# Substitutions in a nanobody designed against 2-nitropropane dioxygenase

The target was 2-nitropropane dioxygenase from Pseudomonadota.

Target sequence: MSNRTRDDGPARTSDPPDGAQRDALLALLNELLEAERAGARIASETAAAIDDAELHRLVVGIRQDDAHWCTVLDDAIRSLDATPTLATGAFHETAMAIDDVRERLAFLNRGQRWVVRKLQAMLPTLDVPDLHHALTLMLVSHEKNIGSVDALLRVKDGAGGAVTP

Starting nanobody sequence: EVQLVESGGGLVQPGGSLRLSCAASGFTYIIIRVGWFRQAPGQEREFVALIRVYFSRTDYSDSARGRFTISRDNAKNTVYLQMNSLKPEDTGVYFCAASEDGTTTRPEDYNYWGQGTQVTVSS

Structure prediction before any mutation:
Amino acid sequence: MSNRTRDDGPARTSDPPDGAQRDALLALLNELLEAERAGARIASETAAAIDDAELHRLVVGIRQDDAHWCTVLDDAIRSLDATPTLATGAFHETAMAIDDVRERLAFLNRGQRWVVRKLQAMLPTLDVPDLHHALTLMLVSHEKNIGSVDALLRVKDGAGGAVTP
Amino acid sequence: EVQLVESGGGLVQPGGSLRLSCAASGFTYIIIRVGWFRQAPGQEREFVALIRVYFSRTDYSDSARGRFTISRDNAKNTVYLQMNSLKPEDTGVYFCAASEDGTTTRPEDYNYWGQGTQVTVSS
């Protein structure tokens, strides 16, 4: 690996978590990063198979959003003086084994809900203000995307099973 | 929409200092990088410095490192470039730029640009 420029500003804007808390936080951030990579790849590799223009646009948007959150998570991990994982979550392989595009997108949404649950669990006790802010925005973004996919899949199926929009 | 307005340029003698400001409005959560670029007459825009919006990490060009400091005031939505030990070679138009997902120092990776502010270093 070639030389890197690491010209950071101030060392910190708030006190870092203690060692055990820092390790636990880093583990969670890396797990999220692997999930977002998986989501971005699923969306990217599925988009070409979508004929419906509205659904296609939504899936391309999800790819872009998941890629954006990968960058934010990478930055967050580096801000804690750690090296981000290079792995992609195993969710990707499972999703791509689903041949039916609509079933695959429903499965992608299940992964997006997993991300929401992780964020909901960690945010109440997260005492790192810049990270708390970033992850709150990530949570809102995922909730919006989940709702949009649910709505489009429900309309096309006419499914009465959806309880929430 | 994102709008960027630079200020603080001017004429300064070699060895002098200037502080540039980039006031942002319409800033949305999708902006992750703010940078400064400069352009001398007949030259391409070149990278000077950047700051990461969520986490105050910075990067500098070789010519800026050690002399310039980029910083951000979240409360005022303003990014600053403190330029010290200015040289005639620093003369040019300085642009503030913002990026949604770029990780590089290339101008083409920045989505939004200000109009620029002139910096002239001359005796």

All structures and binding effects described here, however plausible, were computed rather than measured.

## 1. F55L

For binding to the target, F55L in the nanobody's CDR2 was predicted to be detrimental (residues are numbered sequentially along each chain, not by an antibody scheme). F55 had rested against target residues D75, A76, S79, D130 and L131, whereas the leucine variant could not be placed reliably on the target. Leucine is hydrophobic but lacks the broad, flat ring of phenylalanine, so it may have filled this site less well. The starting design remained the parent sequence.

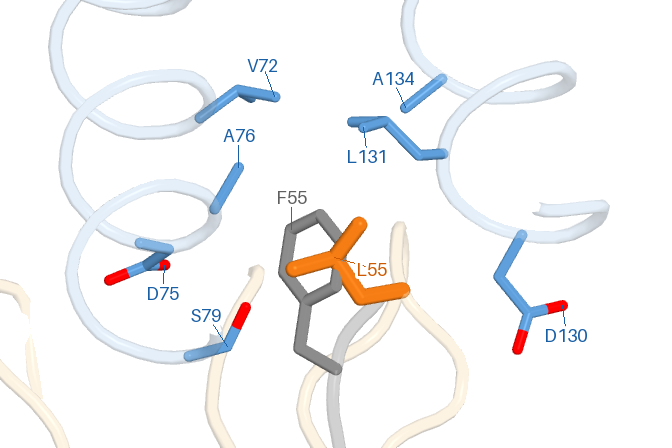
F55L, with the old side chain in gray, the new one in orange, and target residues including D75, A76, S79, D130 and L131 in blue. Dashes in these pictures mark polar contacts in a single prediction; the text follows the consensus of the predictions, so the two can differ.

## 2. I30R

After I30R in CDR1, the predicted affinity for the target was higher. The isoleucine had only grazed target H68, while the arginine formed a salt bridge with target D65. The gain probably came from placing a long, positively charged side chain within reach of this carboxylate, at a position that had contributed little. I30R was carried forward.

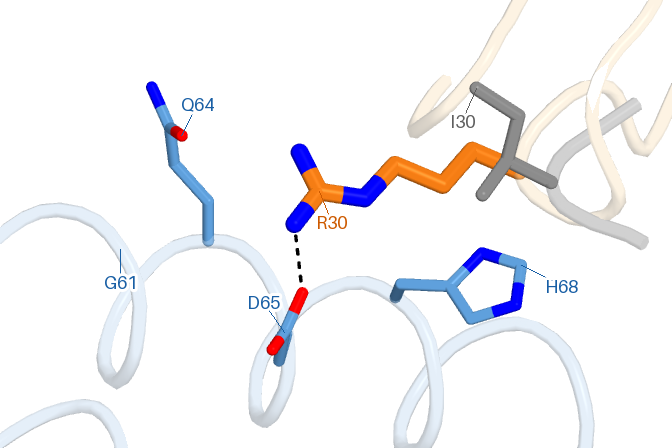
I30R beside target residues G61, Q64, D65 and H68.

## 3. R30N

As a result of R30N, computed affinity decreased. The salt bridge to target D65 disappeared, and the new CDR1 residue instead made a backbone hydrogen bond to target H68. Asparagine is short and uncharged, and that hydrogen bond apparently did not make up for the lost charge pair. The parent sequence kept R30.

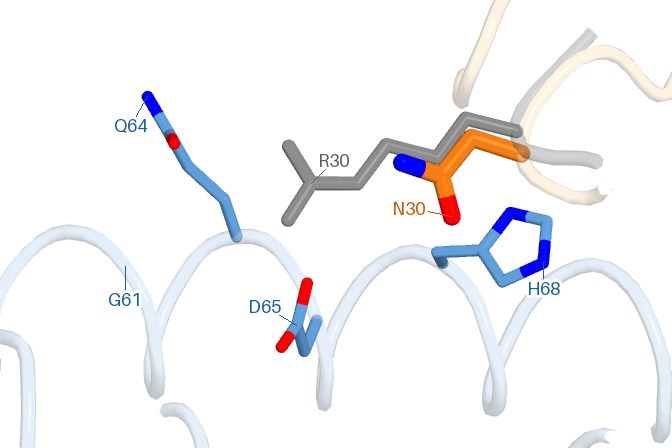
R30N beside target residues G61, Q64, D65 and H68.

## 4. R30Q

In the R30Q variant, the modelled bond with the target was weaker than in the parent sequence. Glutamine made only glancing contact with target D65 and H68 in place of the salt bridge. Since isoleucine, asparagine and the longer glutamine all fell short of arginine, the position seemed to need positive charge and reach, beyond polarity alone. R30 was again retained.

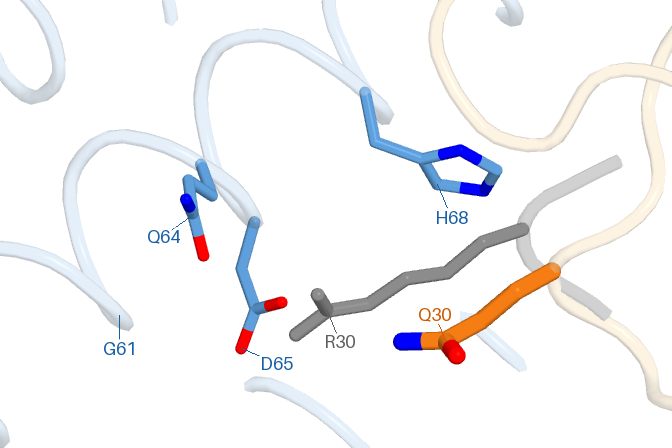
R30Q beside target residues G61, Q64, D65 and H68.

## 5. Y29R

For binding to the target, Y29R in CDR1 was computed to be detrimental. The tyrosine had lain against target H68 and W69, whereas the arginine contacted target L137 instead. An aromatic ring plausibly suited the histidine and tryptophan rings, and the leucine offered no partner for arginine's charge. The substitution was discarded.

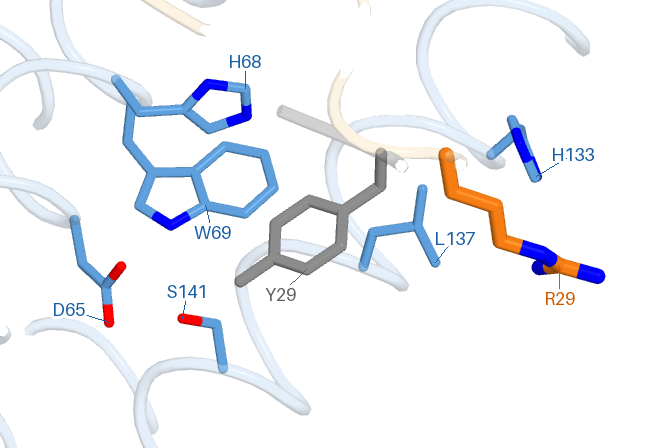
Y29R with nearby target residues including H68, W69 and L137.

## 6. R33I and R106T

After R33I in CDR1 and R106T in CDR3, the expected affinity for the target was higher. Nanobody R33 had formed a salt bridge with target D75, while I33 made no persistent contact with the target. Position 106 had no lasting contact either before or after the change.

Target D75 did not go unpaired, because R57 in the nanobody's CDR2 now formed a salt bridge with it. This exchange may explain why R33 was dispensable, but the improvement could not be assigned to either substitution, as neither was tested alone. Both entered the parent sequence.

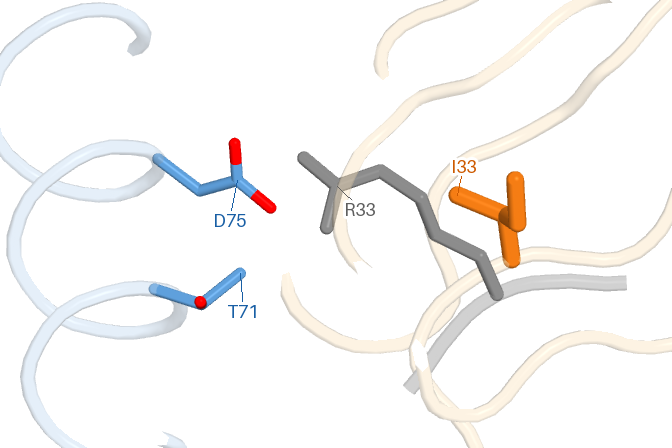
R33I beside target residues T71 and D75.

## 7. S56V

As a result of S56V in CDR2, predicted affinity decreased. The serine had not engaged the target consistently, and the valine brushed D8, P10 and T13 near the target's N-terminus. Meanwhile, the neighbouring nanobody residue R57 lost its salt bridge to target D75. Valine branches close to the backbone and may have disturbed the loop, trading a useful charge pair for marginal contacts. S56 was retained.

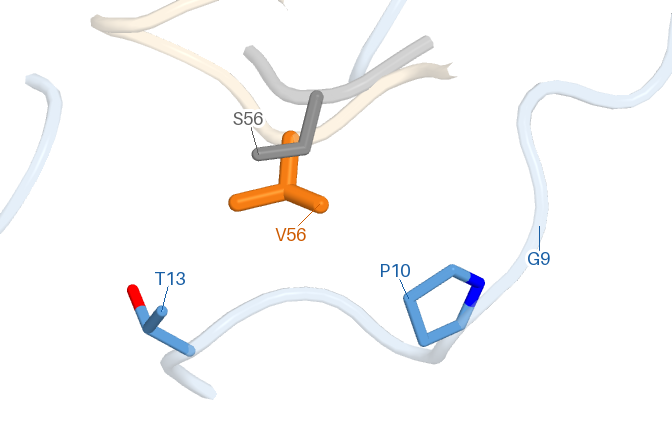
S56V beside target residues G9, P10 and T13.

## 8. S56R

In the S56R variant, the bond with the target was predicted to be about as strong as in the parent sequence. Unlike the serine, the arginine reached target D130 and formed a salt bridge. The cost of desolvating the charges and restraining a flexible side chain may have cancelled the benefit, so a new salt bridge did not by itself mean a better design. The parent sequence was unchanged.

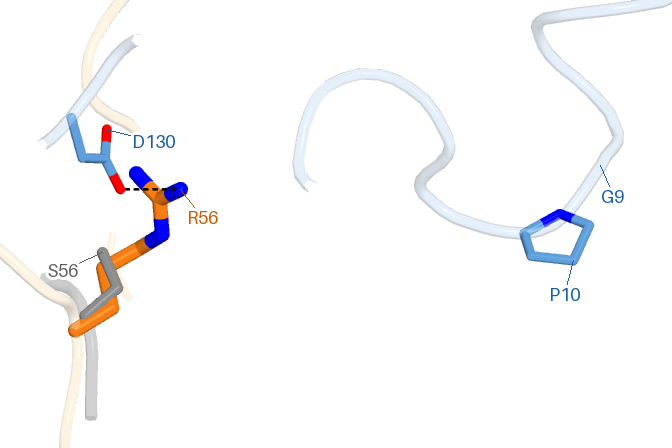
S56R beside target residues G9, P10 and D130.

## 9. I32L

For binding to the target, I32L in CDR1 was predicted to be beneficial. The isoleucine had only skimmed target H68 and T71, whereas the leucine settled against both. The nanobody also shifted on the target, bringing its R52 against target D75 and its R57 close to the like-charged target R78.

Leucine is the same size as isoleucine but branches farther from the backbone, a shape that probably fitted this helix surface better. The closer packing appeared to outweigh any repulsion between the arginines. I32L was carried forward.

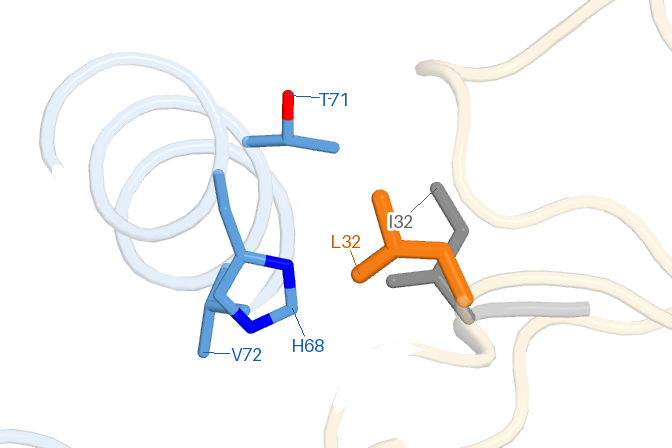
I32L beside target residues H68, T71 and V72.

## 10. F55L

After F55L, this time made in the updated parent sequence, the computed affinity for the target was far lower. The phenylalanine had contacted target V72, D75, A76, S79, D130 and L131, and with leucine there was again no dependable model of the complex. The substitutions accepted since trial 1 had evidently not relieved the dependence on this CDR2 side chain. F55 was retained.

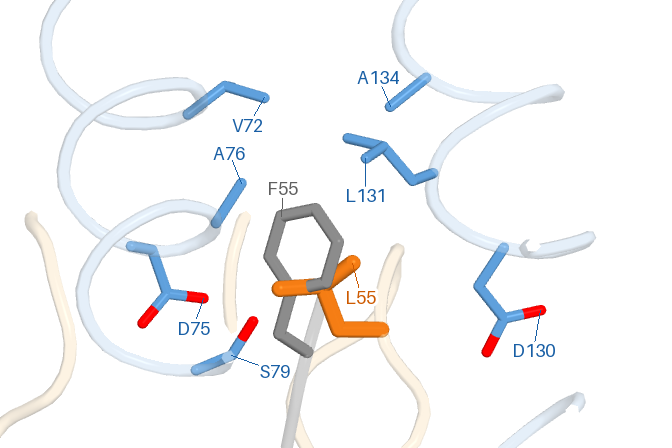
F55L among target residues including V72, D75, A76, S79, D130 and L131.

## 11. F55K

As a result of F55K, predicted affinity decreased sharply. The variant's position on the target was too uncertain for any lysine contacts to be assigned. Although the acidic target residues D75 and D130 bordered the phenylalanine site, a positive charge did not replace the ring. This suggested that covering the nonpolar target residues V72, A76 and L131 mattered more here than pairing charges. The substitution was discarded.

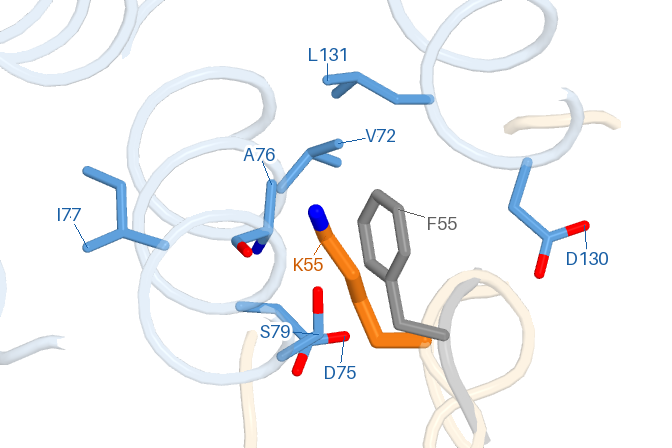
F55K laid onto the parent sequence's pose, among target residues including V72, D75, A76, S79, D130 and L131.

## 12. N111D

In the N111D variant, the modelled bond with the target was stronger than in the parent sequence. Neither asparagine nor aspartate at this CDR3 position made sustained contact with the target, so the contacts did not explain the result. The substitution added a negative charge with almost no change in size, and an indirect effect on the loop was possible but unproven. N111D was carried forward.

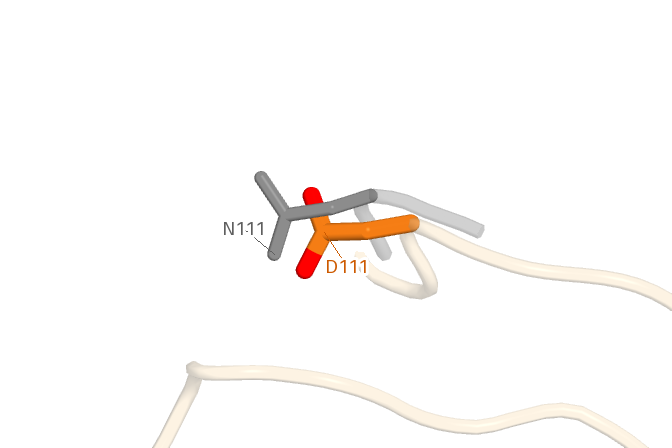
N111D, with no target residue near enough to be shown.

## 13. F55Q

For binding to the target, F55Q was predicted to be strongly detrimental. In the parent sequence, F55 lay against target D75, A76, S79, D130 and L131, but the glutamine variant adopted no well-defined binding mode. A flexible, polar amide was probably a poor replacement for a rigid, nonpolar ring, even without the charge that lysine had carried. F55 was retained.

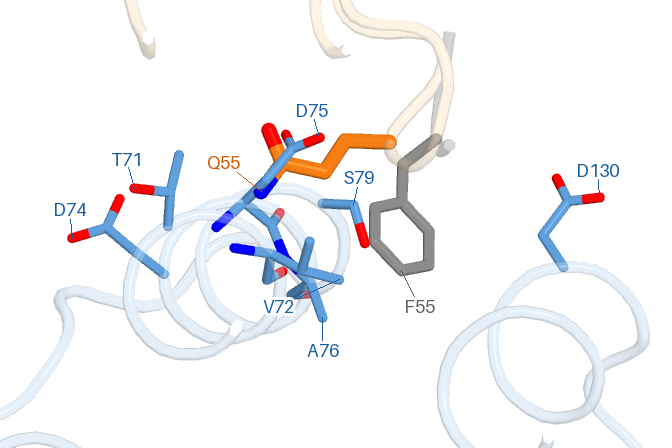
F55Q laid onto the parent sequence's pose, among target residues including V72, D75, A76, S79 and D130.

## 14. F55I

After F55I, the expected affinity for the target was far lower. The complex could not be modelled with confidence, leaving it unknown whether isoleucine kept any of the ring's contacts. Together with the leucine results, this implied that hydrophobicity alone was insufficient and that the site favored the size and flat shape of phenylalanine. The parent sequence was unchanged.

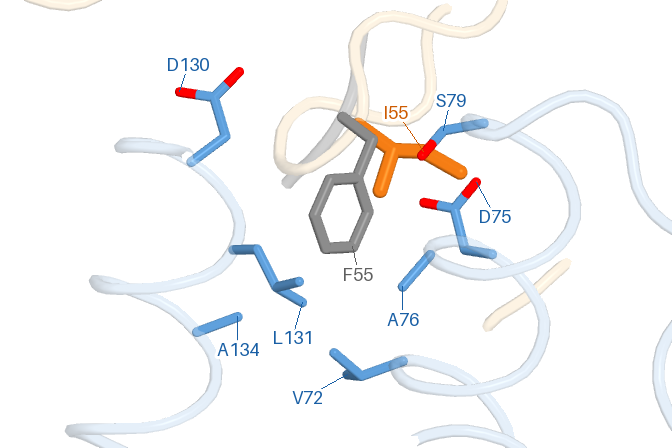
F55I laid onto the parent sequence's pose, among target residues including D75, A76, S79, D130 and L131.

## 15. L32W and Y54R

As a result of L32W in CDR1 and Y54R in CDR2, computed affinity decreased greatly. L32 had sat against target H68 and T71, and Y54 had covered target V72, A134 and L137. The variant had no trustworthy placement on the target. Tryptophan may have been too bulky for the leucine site, or arginine too polar for the hydrophobic patch beneath the tyrosine, but their effects could not be separated. Neither substitution was kept.

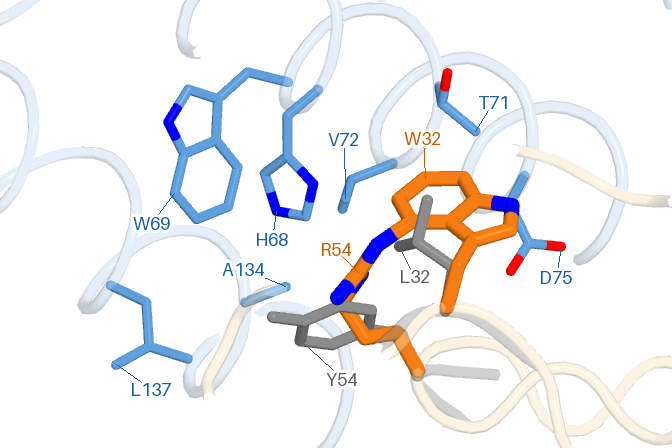
L32W and Y54R laid onto the parent sequence's pose, among target residues including H68, T71, V72, A134 and L137.

## Resulting design

The best design was the one obtained in trial 12, carrying I30R, I32L, R33I, R106T and N111D. It was predicted to bind far better than the starting nanobody, and its interface was modelled with confidence.

Final nanobody sequence: EVQLVESGGGLVQPGGSLRLSCAASGFTYRILIVGWFRQAPGQEREFVALIRVYFSRTDYSDSARGRFTISRDNAKNTVYLQMNSLKPEDTGVYFCAASEDGTTTTPEDYDYWGQGTQVTVSS

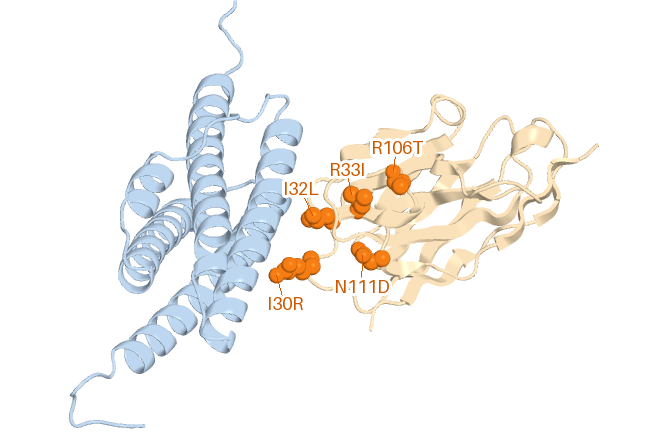
The whole final complex, with the target in pale blue, the nanobody in pale orange, and side chains that differ from the start as orange spheres.

## What the predictions favored

The predictions favored a binder that laid aromatic side chains against the target's helices. The clearest requirement was phenylalanine at nanobody position 55, against target D75, A76, S79, D130 and L131. Nanobody Y29 was preferred over arginine beside target H68 and W69. Nanobody Y54 covered target V72, A134 and L137, although its contribution was never isolated. At nanobody position 32, leucine suited target H68 and T71 better than isoleucine did.

Around these contacts, the favored design paired arginines with particular acidic residues: nanobody R30 with target D65, and nanobody R57 with target D75. Positive charge was not favored everywhere. Arginine at nanobody position 56 brought no clear gain, while the joint replacement of R33 and R106 was predicted to help, as was N111D.

The changes to avoid in the nanobody were aliphatic, polar or charged replacements for F55, neutral amides in place of R30, arginine at position 29, valine at position 56, and the combination of L32W with Y54R.